Substitutions in a minibinder against a probable nicotinate-nucleotide adenylyltransferase

Our target was a probable nicotinate-nucleotide adenylyltransferase from Eubacteriales: MKTAVYFGGTFDPIHQEHIRVCDLAYNAVRPDKLMLAPAPDGLCKRAAASAEQRLQMCRIAARDRPWLEVSDIEIKQNVRYSADALFHLLEQGEYSKIWFLLGEDQFSTLPQWRGWERIVKIADILAVHRNGELLFPENTARAEQLLQQASARVRWLDETPAAVSSSKIRKDLLEGKRPQGLSDTVFAYILESGLYTGSLLDRSAAPAKLRKAR

Our starting point was a 92-residue minibinder: SPEEAEAMRIMAEIEDAIPEAEEIIATNASEGIDGAIEGAEGLIKEGKAFLERNPFIDPFLRGDLYEEVYHLIDLLRQLREQRERHERERRQ

Let us begin at the site. The binder's third helix ran from target Thr10 and Cys44, past Asp105, to Ala163. Its first helix faced target Ser167, Lys168 and Lys171, while its second rested on target Leu135 and Phe136. All structures and outcomes here were predicted by computation, and none was checked experimentally. Each step was compared with the incumbent, the best design up to that point.

1. Lys48Met probably made no difference to binding, and the start remained the incumbent. In the second helix, methionine lay against target Leu135 just as lysine had, suggesting that this contact needed no charge.

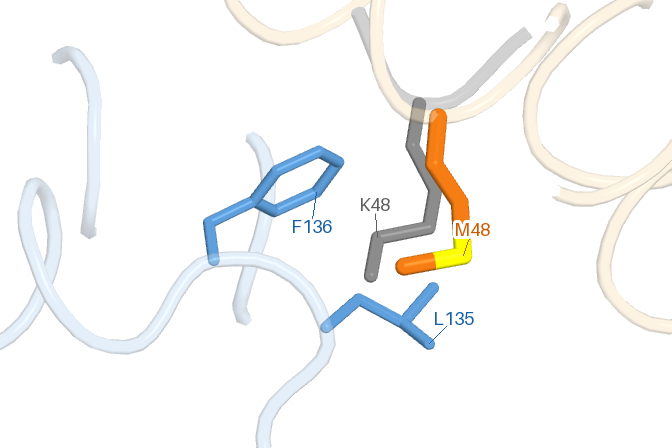
Lys48Met near target Leu135 and Phe136, with the old side chain gray, the new one orange and target residues blue. Dashes in these pictures mark polar contacts in a single prediction; only those that persist from model to model count as bonds in the text.

2. Predicted affinity after Ile18Val, Tyr66His and Glu67Asn stood below that of the incumbent. The original residues had touched target Lys168, Asp105 and Ser165, respectively, and the glutamate had hydrogen-bonded to the backbone of target Ser166. The variant could not be placed reliably, so its contacts offered no explanation.

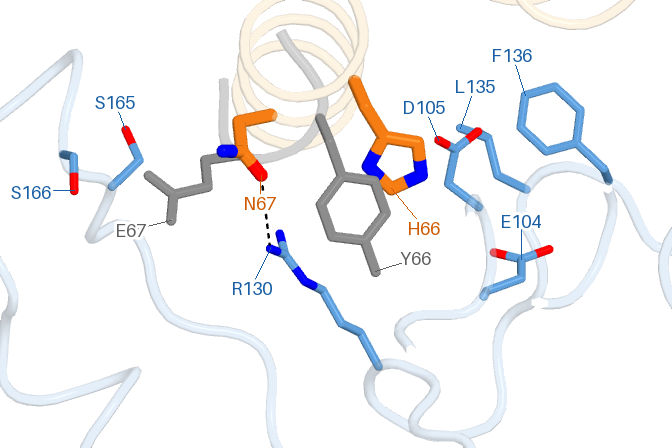
Tyr66His and Glu67Asn with target Asp105, Ser165 and Ser166.

3. Phe60Tyr was expected to leave the binder about as able to bind the target. Early in the third helix, phenylalanine had nestled among target residues including Thr10, Cys44 and Arg46. Tyrosine settled against target Thr10 and Ala39, so this patch seemed to accept more than one aromatic arrangement.

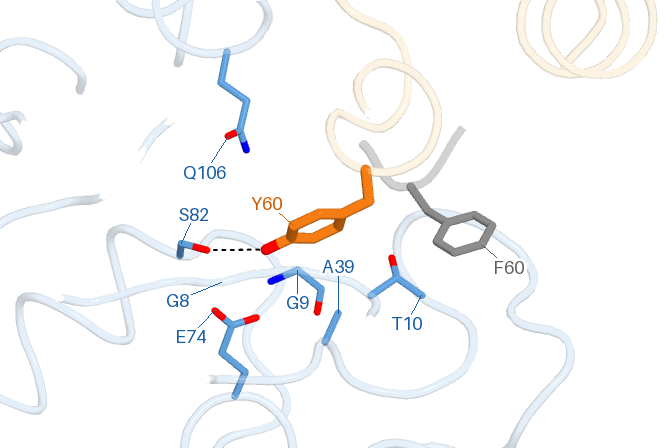
Phe60Tyr near target Thr10 and Ala39, with the old binder laid onto the new pose.

4. Once Pro19Ser was introduced, the modelled interaction strengthened greatly, and this variant became the incumbent. Proline had made no consistent contact, and serine only grazed target Lys168, so direct contacts explained little. Proline lacks the amide hydrogen that helical hydrogen bonding needs, and replacing it plausibly steadied the first helix.

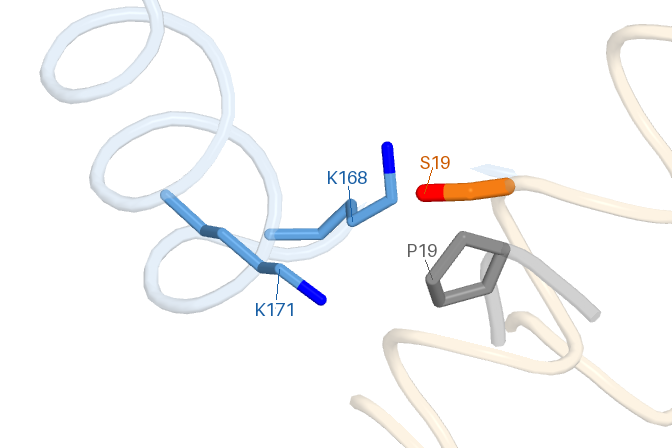
Pro19Ser with target Lys168 and Lys171.

5. Within the binder, Glu15Tyr decreased predicted affinity. Tyrosine kept this first-helix position against target Lys168 and Lys171, but exchanged a hydrogen bond to target Ser167 for bonds to Asp172 and Glu175. Binder Asp16 also lost its salt bridge to target Lys171. Perhaps the bulky ring disturbed more than its new bonds repaid.

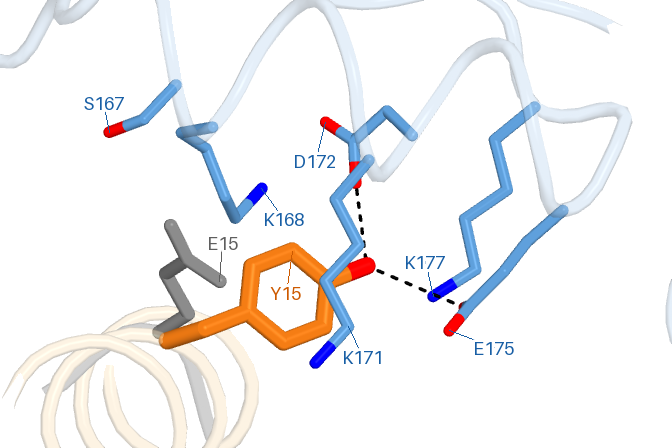
Glu15Tyr with target Ser167, Lys171, Asp172 and Glu175.

6. The Asp16Asn, Glu52Asp and Phe60Asn variant, built from the incumbent, was predicted to be much the weaker binder. Binder Asn16 reduced a salt bridge with target Lys171 to a hydrogen bond, and the shorter Asp52 lost contact with target Phe136 and Glu138. Binder Asn60 hydrogen-bonded to target Thr10 but gave up the ring's packing against Ala39 and Leu43. Any of these losses could have contributed.

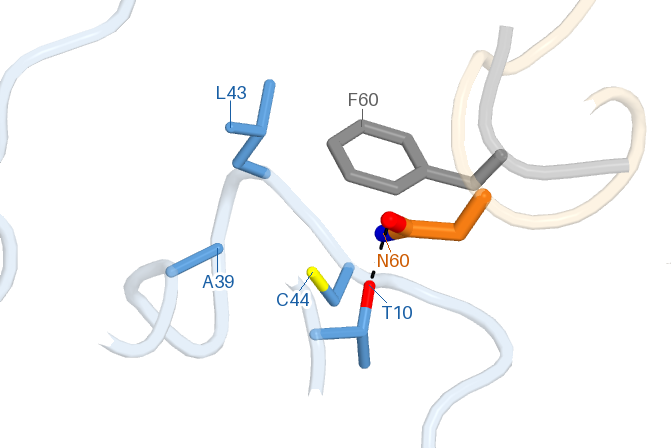
Phe60Asn with target Thr10, Ala39, Leu43 and Cys44.

7. Met11Ala probably impaired binding. This first-helix methionine had only brushed target Ser167, and alanine made no lasting contact. Binder Glu15 and Glu68 both lost contacts with target Lys168, however, so methionine may have helped position its neighbours.

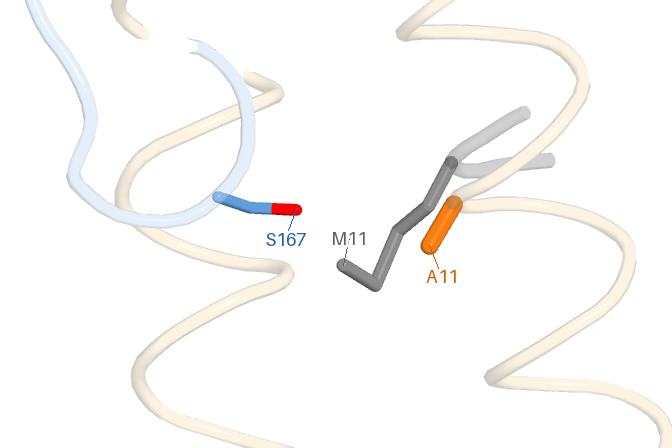
Met11Ala with target Ser167.

8. Computed affinity after Asp74Ala stood above that of the incumbent, and the substitution was carried forward. Both residues, late in the third helix, lay against target Pro161, Ala162 and Ala163, although only aspartate hydrogen-bonded to the backbone there. Stripping water from a charge beside this nonpolar loop likely cost more than that bond returned.

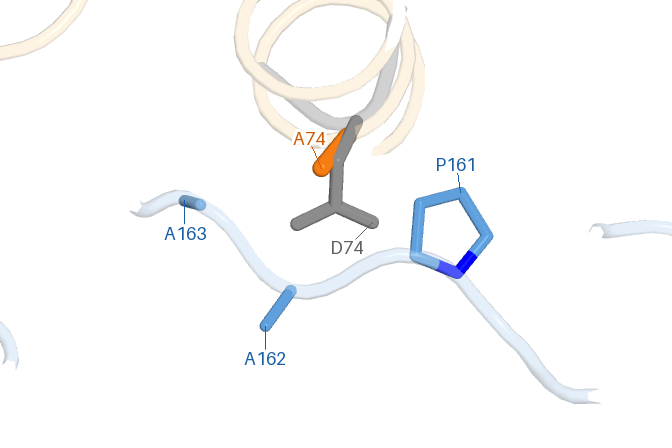
Asp74Ala with target Pro161, Ala162 and Ala163.

9. Together, Leu51Tyr, Phe60Tyr and Tyr66Ile were expected to leave the binder about as able to bind, and were not kept. Binder Tyr51 retained target Phe136 and reached Asp105, while binder Tyr60 hydrogen-bonded to target Asp12 and Arg170. Binder Ile66 gave up tyrosine's hydrogen bonds to target Glu104 and Arg130. Gains and losses may have cancelled.

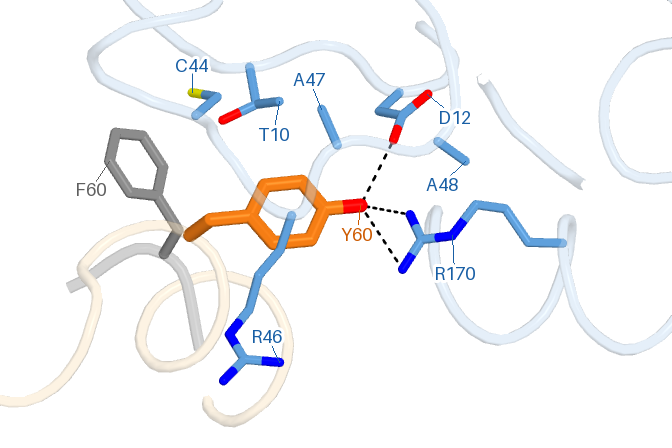
Phe60Tyr with target Thr10, Asp12, Arg46 and Arg170.

10. Once Glu52Lys was introduced, the modelled interaction persisted essentially unaltered. In the second helix, lysine turned a like-charge encounter with target Glu138 into a salt bridge. It also surrendered glutamate's packing against target Phe136 and hydrogen bonds to Glu138 and Asn139, apparently an even trade.

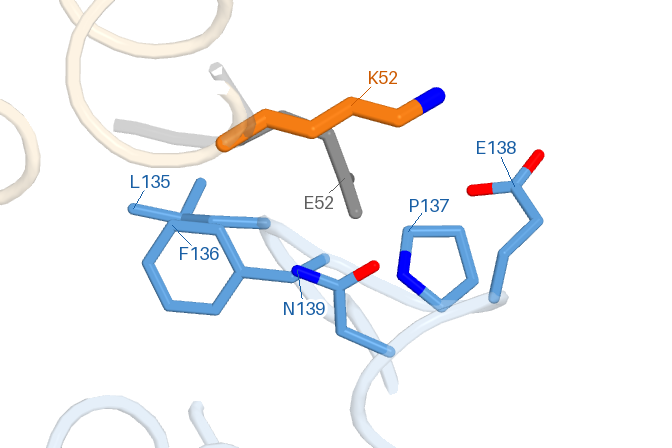
Glu52Lys with target Phe136, Glu138 and Asn139.

11. Phe60Tyr, now tried alone on this incumbent, did not appreciably alter predicted affinity. Tyrosine hydrogen-bonded to target Asp12 and Arg170 but left Ala39, Leu43 and Cys44. The polar bonds seemed only to offset the lost packing, and phenylalanine stayed.

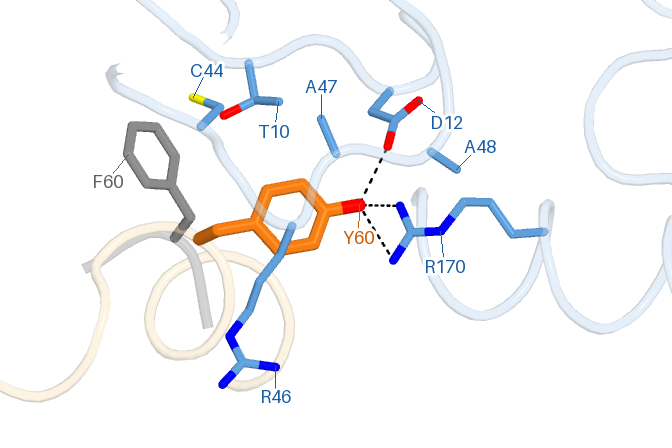
Phe60Tyr with target Thr10, Asp12, Ala47 and Arg170.

12. The Glu15Asp, Glu52Leu and Glu68Arg variant was built next, and was computed to be by far the weaker binder. Binder Asp15 no longer reached target Ser167 or Lys168, and binder Leu52 lost the hydrogen bonds to target Glu138 and Asn139. Binder Arg68 still bonded to target Ser167 but brought positive charge close to target Arg170. Repulsion was a plausible contributor, though it was never tested alone.

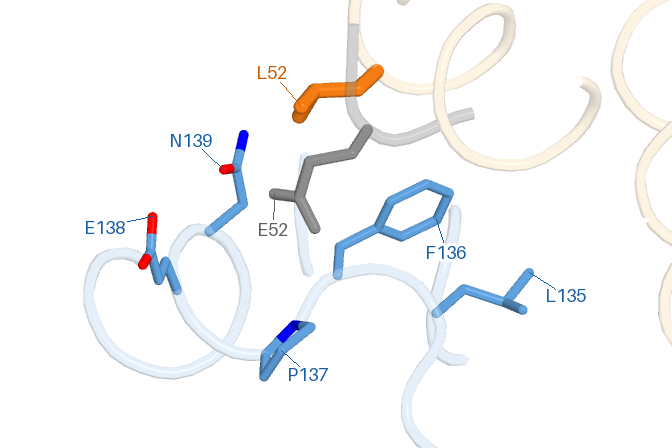
Glu52Leu with target Phe136, Glu138 and Asn139.

13. Phe60Leu, Arg62Tyr and Tyr66Phe, all in the third helix, probably impaired binding severely. Binder Leu60 lost target Ala39 and Leu43, and binder Tyr62 lost arginine's hydrogen bonds to target Asp105 and Ser108. Binder Phe66 kept tyrosine's packing but, lacking the hydroxyl, made no hydrogen bonds to target Glu104 or Arg130. The missing polar anchors may have mattered, but the effects could not be separated.

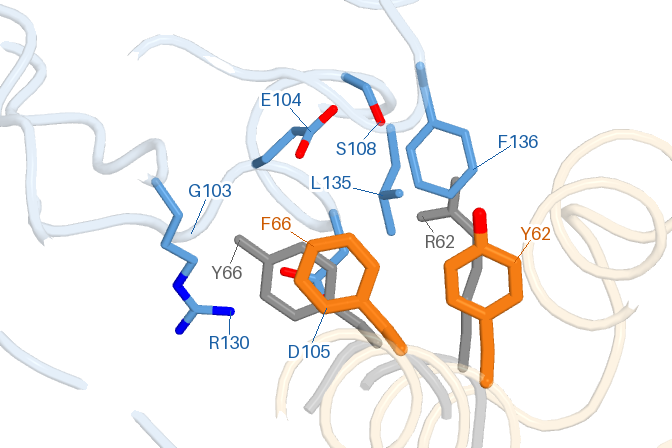
Tyr66Phe and Arg62Tyr with target Glu104, Asp105, Ser108 and Arg130.

14. Predicted affinity after Tyr70Gln stood roughly level with that of the incumbent, which was retained. Glutamine kept this third-helix position against target Arg130, but lost packing with target Leu135 and Pro161 and a hydrogen bond to the Glu133 backbone. The contacts did not explain why this cost so little.

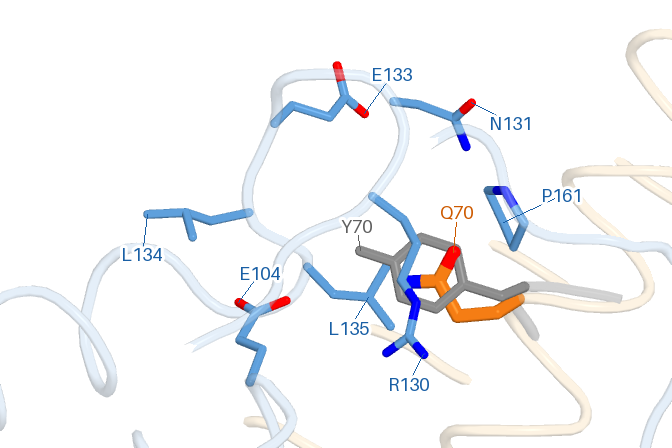
Tyr70Gln with target Arg130, Glu133, Leu135 and Pro161.

15. Glu22Gln was expected to leave the binder about as able to bind, and was set aside. Neutralising this first-helix residue removed both a salt bridge to target Lys168 and a like-charge approach to target Asp172. The attraction and repulsion may have been nearly balanced.

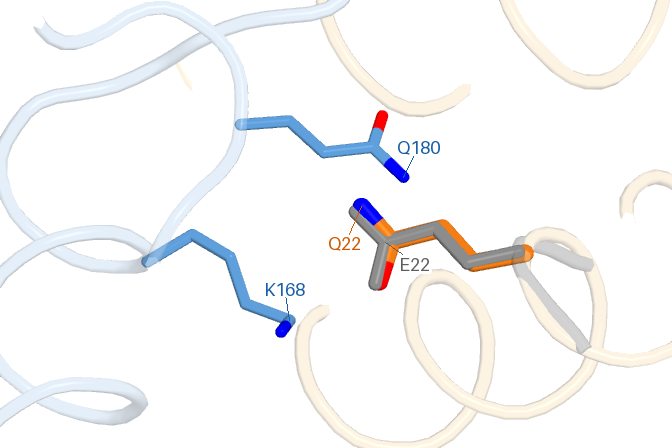
Glu22Gln with target Lys168 and Gln180.

16. Once Glu15Leu, Leu51Gly and Glu68Leu were introduced, the modelled interaction strengthened, and all three were kept. Both leucines lost glutamate's hydrogen bond to target Ser167 while still resting against it, and binder Leu15 stayed against target Lys168 and Lys171. Binder Gly51 only skimmed target Phe136, where leucine had packed. Elsewhere, binder Ser19 and Arg62 gained hydrogen bonds to target Lys171 and Asn139, respectively. Leucine may have suited the hydrocarbon stems of the target's lysines, but no substitution could be credited alone.

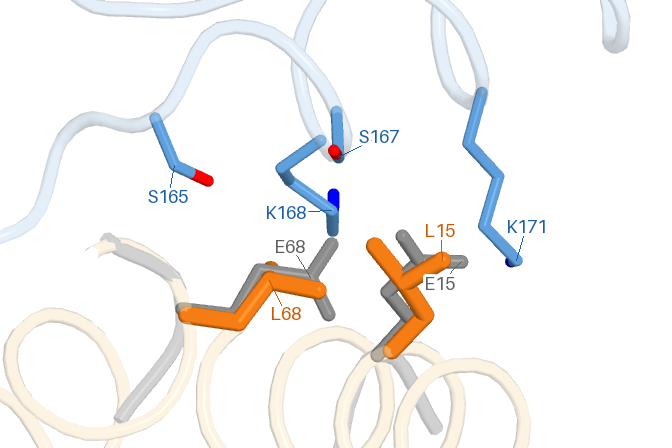
Glu15Leu and Glu68Leu with target Ser167, Lys168 and Lys171.

That brought us to the best design of the series, which carried Glu15Leu, Pro19Ser, Leu51Gly, Glu68Leu and Asp74Ala. Its interface was modelled with confidence, and it was predicted to bind far better than the start.

Its sequence was: SPEEAEAMRIMAEILDAISEAEEIIATNASEGIDGAIEGAEGLIKEGKAFGERNPFIDPFLRGDLYELVYHLIALLRQLREQRERHERERRQ

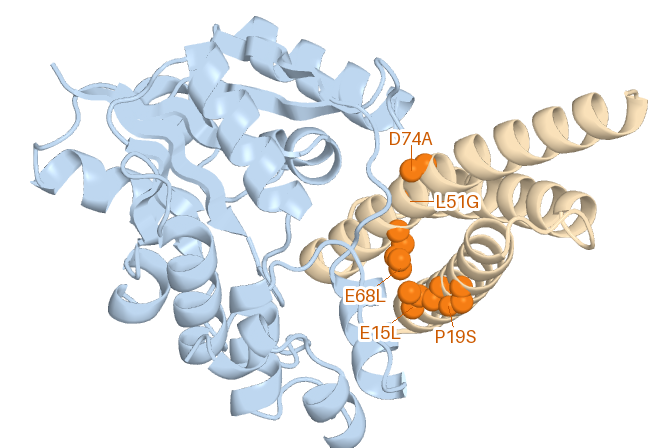
The whole final complex, with the target pale blue, the binder pale orange and side chains that differ from the start as orange spheres.

So what did this target want? The clearest predictions, from single substitutions, favored serine over proline at binder position 19, alanine over aspartate at 74 beside the target's nonpolar loop, and methionine over alanine at 11. They also favored leucines at 15 and 68 around target Ser167, though only tested together with glycine at 51.

The third helix carried most of the modelled interface. There the favored designs held an aromatic ring at 60 and hydrogen-bonding side chains in binder Arg62, Tyr66 and Glu67, although the case against other choices came from combined substitutions. Binder Asp64, paired with target Arg170, and binder His71, against target Ala163 to Ser165, were never varied. Binder positions 22, 48, 52 and 70 each tolerated a change of chemistry.

The predictions argued against proline at binder position 19 and tyrosine at 15. More tentatively, they argued against removing the ring at 60, giving up the hydrogen bonds at 62 and 66, or placing a positive charge at 68 beside target Arg170.